The target was ribosomal RNA small subunit methyltransferase D from a Gammaproteobacteria bacterium.

Target sequence: MKHQRSLRIIGGKWRGRKVSFSDRKEIRPTGDRIRETLFNWLTNEMADACCLDLFAGSGILGIEALSRGAAKITFVDREKDITNSIKDNLETLGASNFKLRHNDATTFLEETEQVFDVIFLDPPFHQDNLNSLISIIKKRGLSHGLVYVETESTQVFSDLPDYCDIYRQKKAGRVCYGLISIS

Starting minibinder sequence: QPLEDMTNLQRRRVLHDLHMRIEAAGSEAEAEAVRREYRAARAAFGGSDNPIILHMLDNVEEAIRRWQ

A model of the two together, with the target as the first chain:
């Protein structure tokens, strides 16, 4: 408890509800302003969507997606404590339309049989291998055309492979973020 | 459900399916089935103001063109 932080769900059926998570430097939750912008971009794409939160962390992106009408979220995190914490938050919210995967992101993408309507790619600082993950998503056809990317790299969006396109892009402080296609 | 009544989400799933099928097509019959379905999808979705839909339509067309 002494190492807990909280975030507010911004919109949807759980607007104003709180999500608790461990105060760990590996968990860098997407800020309120960025989340508001992202889900405004996704306003017409969220209802009934099957989504993937590949570096779940606090789970706030996947939880916000559920709050706004996603049909299902798969949360992936390599840390068991993190997936357990996300489960506890989801149970407190009364959610039932989720899957939790205690797994490595690369391994999950190589093994999954699911195709996702929205994929959230928000890897931890200093460990982002975004180009490798994008390549797997392309090769295995895992995206129905919408992928969120969040990074502190100034090169990621300018260096996207030819099979990617940018629908939206913004910067907030050191964070570059956007919506892309991987075709 | 008629193609023109589909939501953006449903349209994306249709176009993704067409794209995967043309890339996996191993016969002229399989490719022709995709071409026929693509023409119907282009007719129904091509007036969209959604840049994601228009982009996916173009990608499927390119994949079809590359098949031969």
């Amino acid at each position: 408890m002494k190492h807990q932080r909280s975030l507010r769900i911004i919109g949807g059926k759980w607007r104003g509800r709180k999500v608790s998570f461990s105060d760990r430097k590996e968990i860098r939750p997407t800020g309120d302003r960025i989340r508001e912008t992202l889900f405004n971009w996704l306003t017409n794409e969220m209802a009934d969507a099957c989504c993937l939160d590949l570096f779940a962390g606090s789970g706030i992106l996947g939880i916000e997606a559920l709050s706004r009408g996603a049909a299902k979220i798969t949360f992936v995190d390599r840390e068991k404590d993190i997936t357990n914490s996300i489960k506890d938050n989801l149970e407190t919210l009364g959610a039932s339309n989720f899957k939790l995967r205690h797994n490595d992101a690369t391994t999950f993408l190589e093994e999954t049989e699911q195709v996702f309507d929205v994929i959230f790619l928000d890897p931890p600082f200093h460990q982002d291998n975004l180009n490798s993950l994008i390549s797997i998503i392309k090769k295995r056809g895992l995206s129905h055309g919408l992928v969120y990317v969040e990074t502190e790299s100034t090169q990621v969006f300018s260096d996207l492979p030819d099979y990617c396109d940018i629908y939206r892009q913004k910067k907030a402080g050191r964070v570059c973020y956007g919506l892309i296609s991987i075709s | 459900q008629p193609l023109e009544d589909m939501t953006n989400l449903q349209r994306r799933r249709v176009l993704h399916d067409l794209h995967m099928r043309i890339e996996a097509a191993g016969s002229e019959a399989e490719a022709e089935a995709v071409r026929r379905e693509y023409r119907a999808a282009r007719a129904a979705f091509g007036g969209s103001d959604n840049p994601i839909i228009l982009h996916m339509l173009d990608n499927v067309e390119e994949a079809i063109r590359r098949w031969q």

Binding was never measured, and every structure and outcome described here was predicted computationally.

## Mutant 1

Arg12→Ala/His16→Ala shortened two side chains on the binder's first helix. Arg12 had formed a salt bridge with target Glu45, touched Leu146 and hydrogen-bonded to the backbone of Asp117 and His144. His16 had lain against target Val115, Gly141 and His144, with hydrogen bonds to the backbone of Gly141 and Ser143. Versus the starting design, the first baseline, this mutant was predicted to be a far weaker binder. It could not be placed reliably, plausibly because alanine cannot supply those polar bonds.

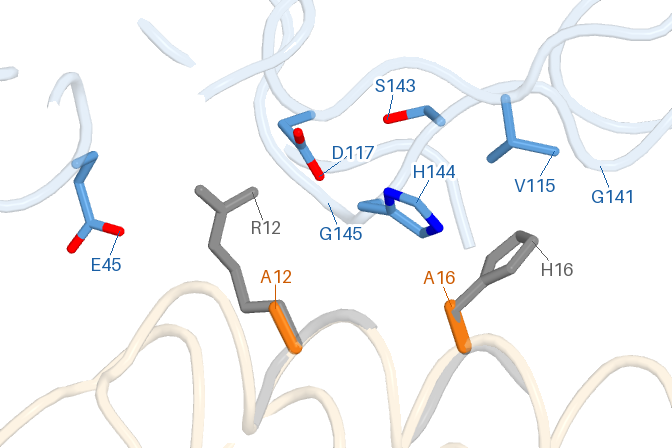
Arg12→Ala/His16→Ala laid onto the earlier pose, with old side chains gray, new ones orange and target residues, including Glu45, Asp117 and His144, blue. Throughout, dashed lines are the polar contacts of just the one model drawn; the text follows the consensus of the predictions, so the two can differ.

## Mutant 2

His16→Phe exchanged only the binder histidine that bonded to the target backbone at Gly141 and Ser143. Predicted affinity decreased sharply, and no dependable complex emerged. Phenylalanine is aromatic but lacks ring nitrogens, suggesting that the site needed hydrogen bonding as well as packing.

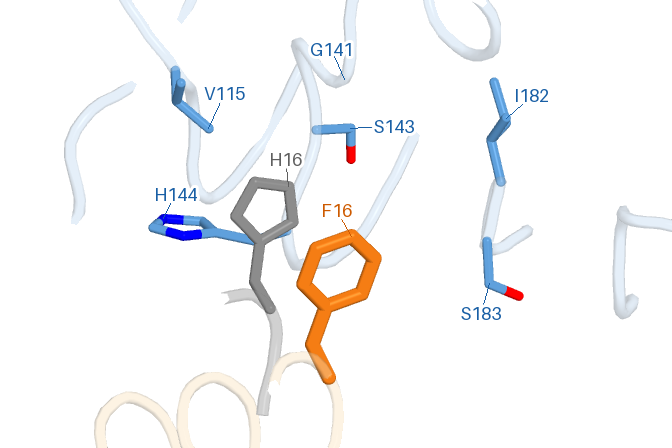
His16→Phe with target Val115, Gly141, Ser143 and His144.

## Mutant 3

His55→Leu/Met56→His altered the binder's third helix. His55 had rested on target Asp165 and Tyr167 and hydrogen-bonded to Asp165 and Ser181, whereas Met56 only grazed His144. The pair weakened computed affinity. Leu55 kept the packing without the hydrogen bonds, and His56 met target Gly145. The lost bonds may explain the decline, although neither substitution was tested alone.

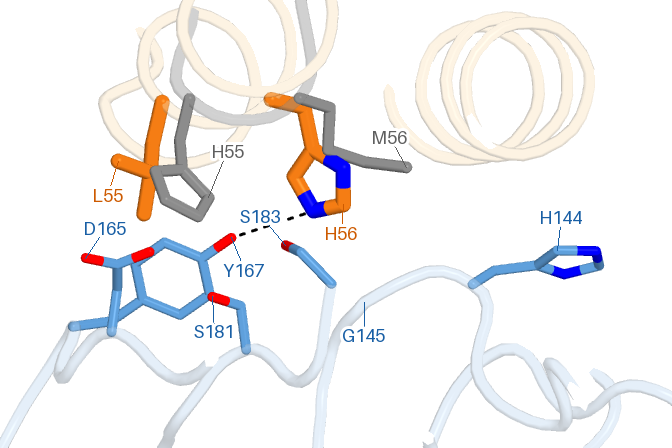
His55→Leu/Met56→His with target Gly145, Asp165, Tyr167 and Ser181.

## Mutant 4

Glu23→Arg/Ile52→Pro replaced the binder's salt-bridge partner for target Lys138 and a third-helix residue lying against Leu146 and Tyr167. Swapping in both was predicted to leave a stronger binder, which became the baseline. Pro52 retained both neighbors, but Arg23 set a positive charge near Lys138. Binder Leu9 also lost touch with target Asp48, and binder His55 lost its bond to Ser181. These contacts did not explain the gain.

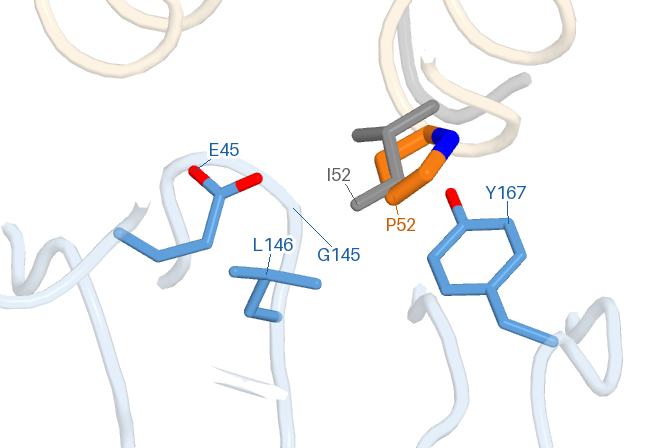
Ile52→Pro with target Leu146 and Tyr167.

## Mutant 5

His16→Thr put a small polar residue where the binder's histidine had touched target Val115 and His144 and bonded to the backbone of Gly141 and Ser143. According to the model, this lowered affinity. Thr16 touched and hydrogen-bonded to target His144 alone. Its hydroxyl may have helped preserve the pose, but the side chain seemed too short to reach the other partners.

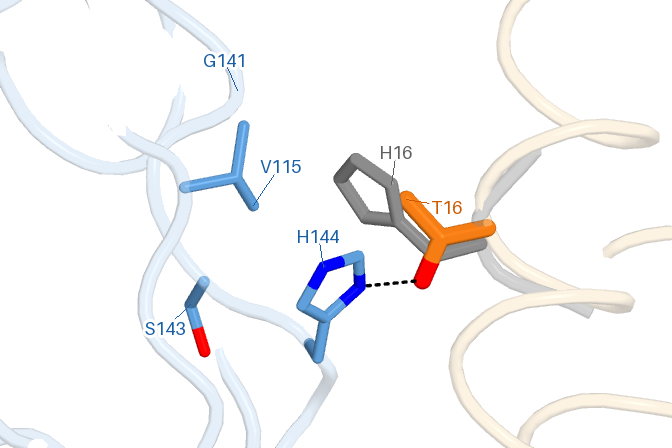
His16→Thr with target Val115, Gly141, Ser143 and His144.

## Mutant 6

Leu9→Phe/His16→Leu enlarged a first-helix binder residue adjoining target Ala49 and Asp117 and replaced the backbone-bonding histidine. The binder bearing both fell far short of the baseline in predicted affinity, and its placement was uncertain. Leucine cannot reproduce the histidine's hydrogen bonds, which may have been enough, so the effect of Phe9 remained unknown.

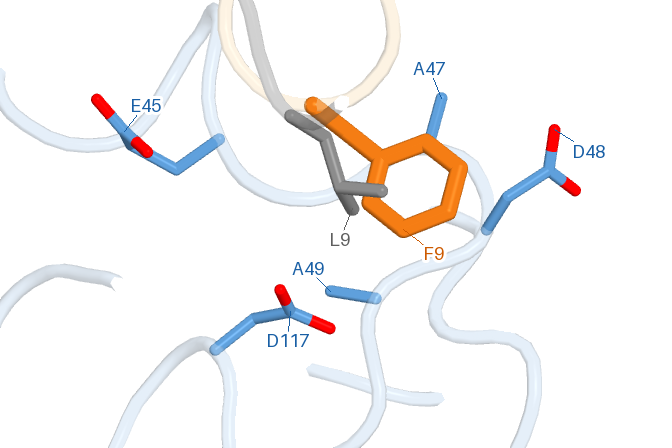
Leu9→Phe with target Asp48, Ala49 and Asp117.

## Mutant 7

Arg12→Gln/Arg23→Lys changed the binder arginines paired with target Glu45 and lying near Lys138, respectively. Against the baseline, this mutant was probably a much weaker binder, as modelled. No trustworthy pose was obtained. Lys23 conserved the charge, so the likelier cause was Gln12, which is shorter than arginine and cannot form a salt bridge.

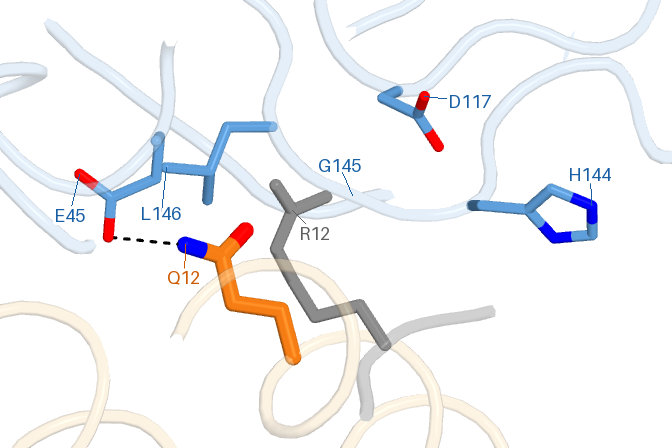
Arg12→Gln with target Glu45, Asp117, His144 and Leu146.

## Mutant 8

Leu9→Phe/Arg12→His placed rings at two binder positions: one beside target Ala49 and Asp117, the other linking Glu45 to the target backbone. Computed affinity dropped steeply, and the binding mode was unresolved. Histidine, short and mostly neutral, was probably a poor substitute for arginine, though Phe9 may have contributed.

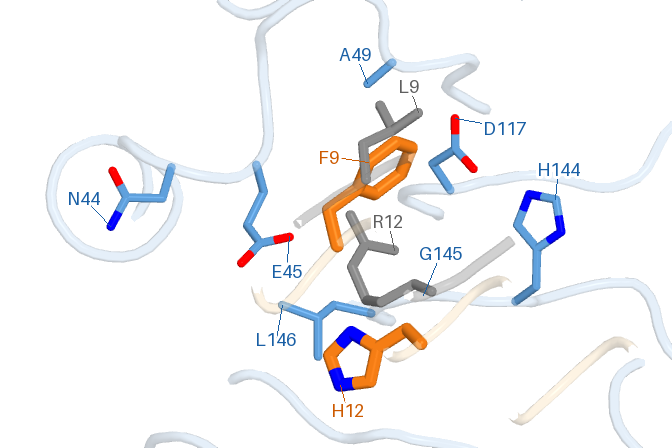
Leu9→Phe/Arg12→His with target Glu45, Ala49, Asp117 and His144.

## Mutant 9

Arg12→Gly/Pro52→His removed the binder side chain paired with target Glu45 and enlarged the residue against Leu146 and Tyr167. The combination greatly weakened predicted affinity and gave no credible complex. Glycine forfeits all of arginine's side-chain bonds and tends to destabilize helices, but its effect could not be separated from that of His52.

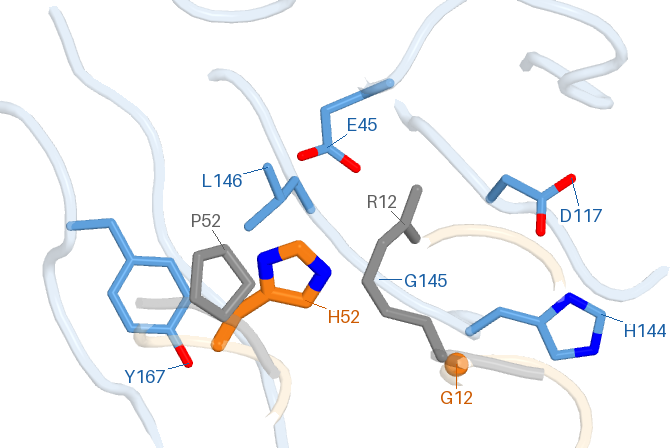
Arg12→Gly/Pro52→His with target Glu45, Leu146 and Tyr167.

## Mutant 10

Leu9→Trp/Asn50→Ser changed the binder leucine next to target Ala49 and Asp117 and a binder loop residue that hydrogen-bonded to Glu45. Introducing both was expected to leave a far weaker binder. The model found no convincing arrangement. Tryptophan may have crowded the target surface, or serine may have fallen short of Glu45.

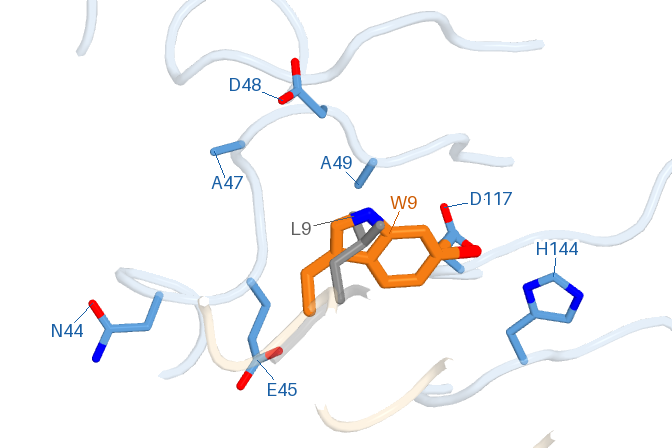
Leu9→Trp with target Asp48, Ala49 and Asp117.

## Mutant 11

Asn8→Ala/Arg13→Phe modified the binder's first helix. Asn8 had only brushed target Glu45, while Arg13 formed a salt bridge with Asp117, bonded to the Asp48 backbone and lay against His144. In the model, the pair lowered affinity substantially and left the pose in doubt. Loss of Arg13 was the more plausible cause, since phenylalanine offers this acidic patch neither charge nor hydrogen bonds.

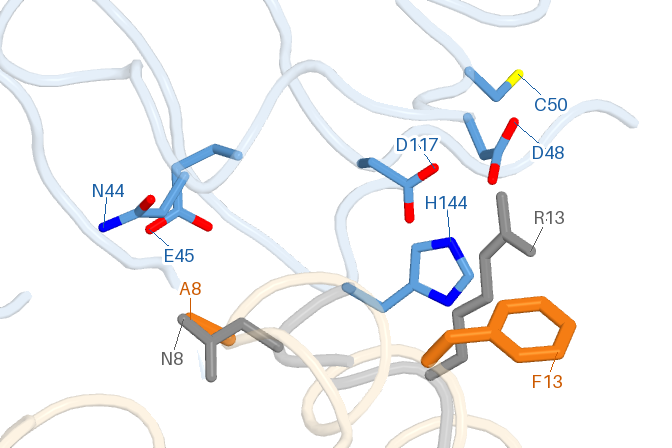
Asn8→Ala/Arg13→Phe with target Glu45, Asp48, Asp117 and His144.

## Mutant 12

Pro52→His was now made alone, at the binder position facing target Leu146 and Tyr167. This mutant was predicted to underperform the baseline by a wide margin. His52 still touched both residues, so no lost contact accounted for the drop. A polar ring may have suited this largely hydrophobic surface poorly.

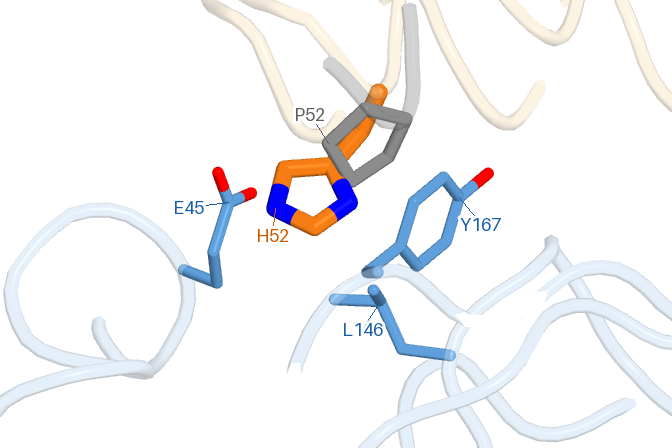
Pro52→His with target Glu45, Leu146 and Tyr167.

## Mutant 13

Pro52→Val set a branched aliphatic side chain at the same binder position, against target Leu146 and Tyr167. Relative to the baseline, it was predicted to be the stronger binder and was carried forward. Val52 kept both neighbors, binder Leu9 regained target Asp48, and binder His55 again bonded to Ser181. Valine may have fitted the surface better, or restoring a backbone amide hydrogen may have eased the seating of the helix.

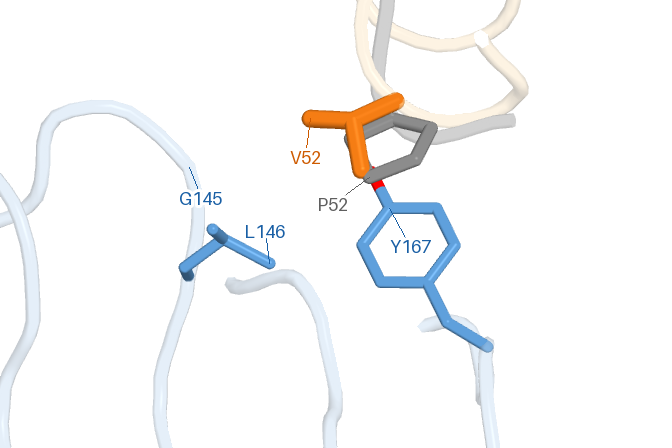
Pro52→Val with target Gly145, Leu146 and Tyr167.

## Mutant 14

Met56→Gln made a third-helix binder residue polar; in this baseline, the methionine rested on target Gly145. Modelled affinity decreased. Gln56 hydrogen-bonded to the target's His144 backbone but gave up the Gly145 contact. The new bond apparently did not repay the lost nonpolar packing and the cost of removing water from an amide.

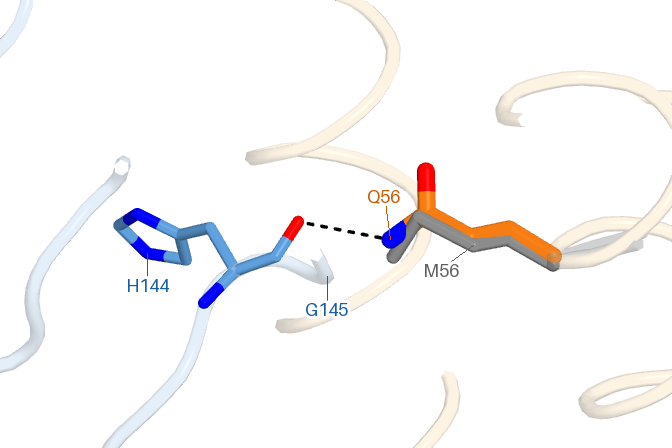
Met56→Gln with target His144 and Gly145.

## Mutant 15

Leu9→Arg/Arg23→Trp replaced the binder leucine touching target Asp48, Ala49 and Asp117, and the binder arginine that by now hydrogen-bonded to the Lys138 backbone. Together they severely weakened predicted affinity, and the binder had no well-defined position. Nearby aspartates thus did not guarantee that an arginine would help, although the bulky Trp23 could also have been responsible.

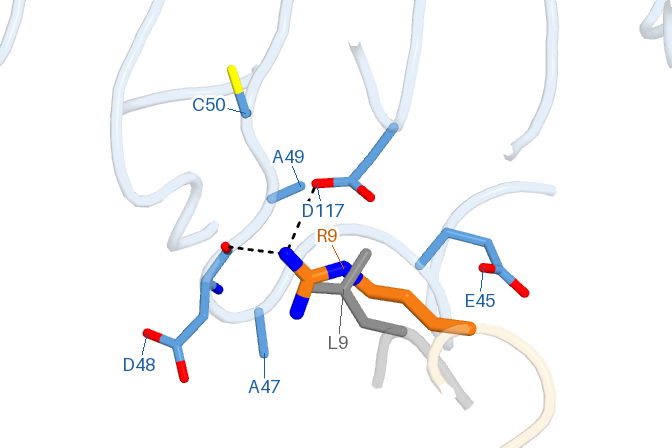
Leu9→Arg with target Asp48, Ala49 and Asp117.

## Mutant 16

Val52→Ile/Asn59→Val restored the binder's original residue against target Leu146 and Tyr167 and replaced a third-helix asparagine that hydrogen-bonded to Ser183. Swapping in the pair was expected to yield a stronger binder, and it became the baseline. Ile52 additionally reached target Glu45, Val59 settled against Ser183, and binder His55 lost its bond to Asp165. Added nonpolar packing may have outweighed the lost hydrogen bonds, but neither substitution could be credited separately.

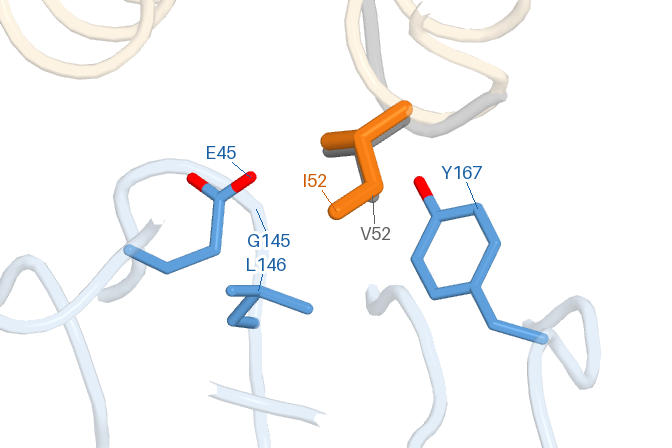
Val52→Ile with target Glu45, Leu146 and Tyr167.

## Mutant 17

Arg23→Glu/Val59→Gly reversed the binder charge near target Lys138 and removed the side chain touching Ser183. According to the model, affinity was essentially unaltered, and the baseline was retained. Both new residues made only marginal contact, and the original salt bridge did not return. Binder Arg12, Pro51 and Ile52 gained contacts with target His144, Tyr167 and Ser181, respectively. Meanwhile, binder His16 lost its Gly141 packing and Ser143 bond, and binder His19 left Ser183. These shifts may have offset one another.

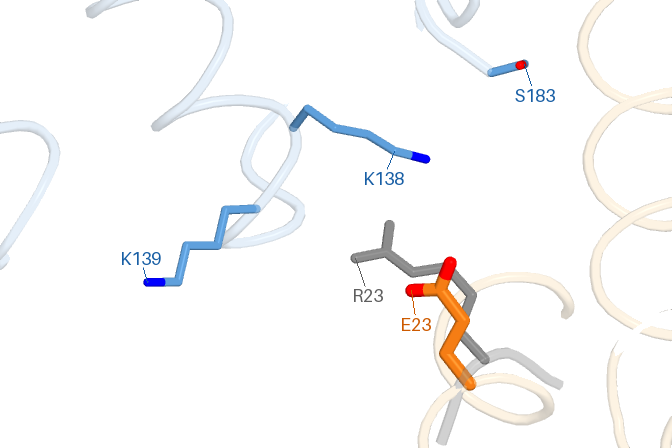
Arg23→Glu with target Lys138, Lys139 and Ser183.

## Final design and target preferences

Mutant 16 was the best design overall. It differed from the start only by Glu23→Arg/Asn59→Val, had a confidently modelled interface and was predicted to bind far more strongly.

Final sequence: QPLEDMTNLQRRRVLHDLHMRIRAAGSEAEAEAVRREYRAARAAFGGSDNPIILHMLDVVEEAIRRWQ

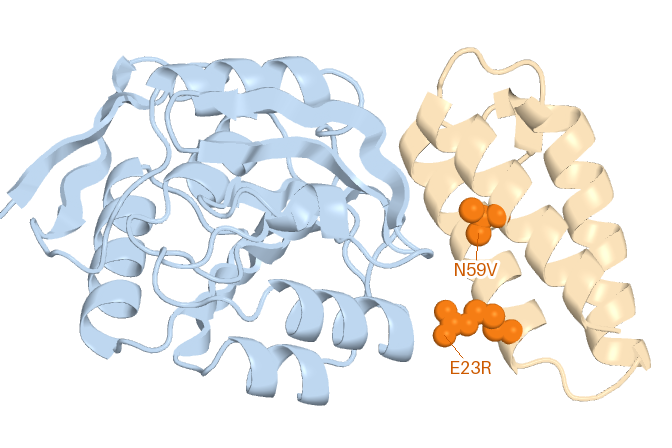
The final complex, with the target pale blue, the binder pale orange and side chains differing from the start as orange spheres.

The predictions favored a polar core on the binder's first helix: Arg12 and Arg13 paired with target Glu45 and Asp117, and His16 bonded to the backbone at Gly141 and Ser143. Every mutant that changed one of these fared worse, though only His16 was tested alone. They also favored keeping binder Leu9, Asn50 and His55, on evidence from double mutants only.

On the third helix, the predictions favored a branched aliphatic residue at binder position 52 against target Leu146 and Tyr167, and methionine at 56 against Gly145. Arg23 and Val59 belonged to the best design but appeared less critical, since replacing them together changed little. The substitutions to avoid, by these predictions, were nonpolar or short residues at 16, histidine at 52, glutamine at 56 and, less certainly, loss of either core arginine or added bulk at 9.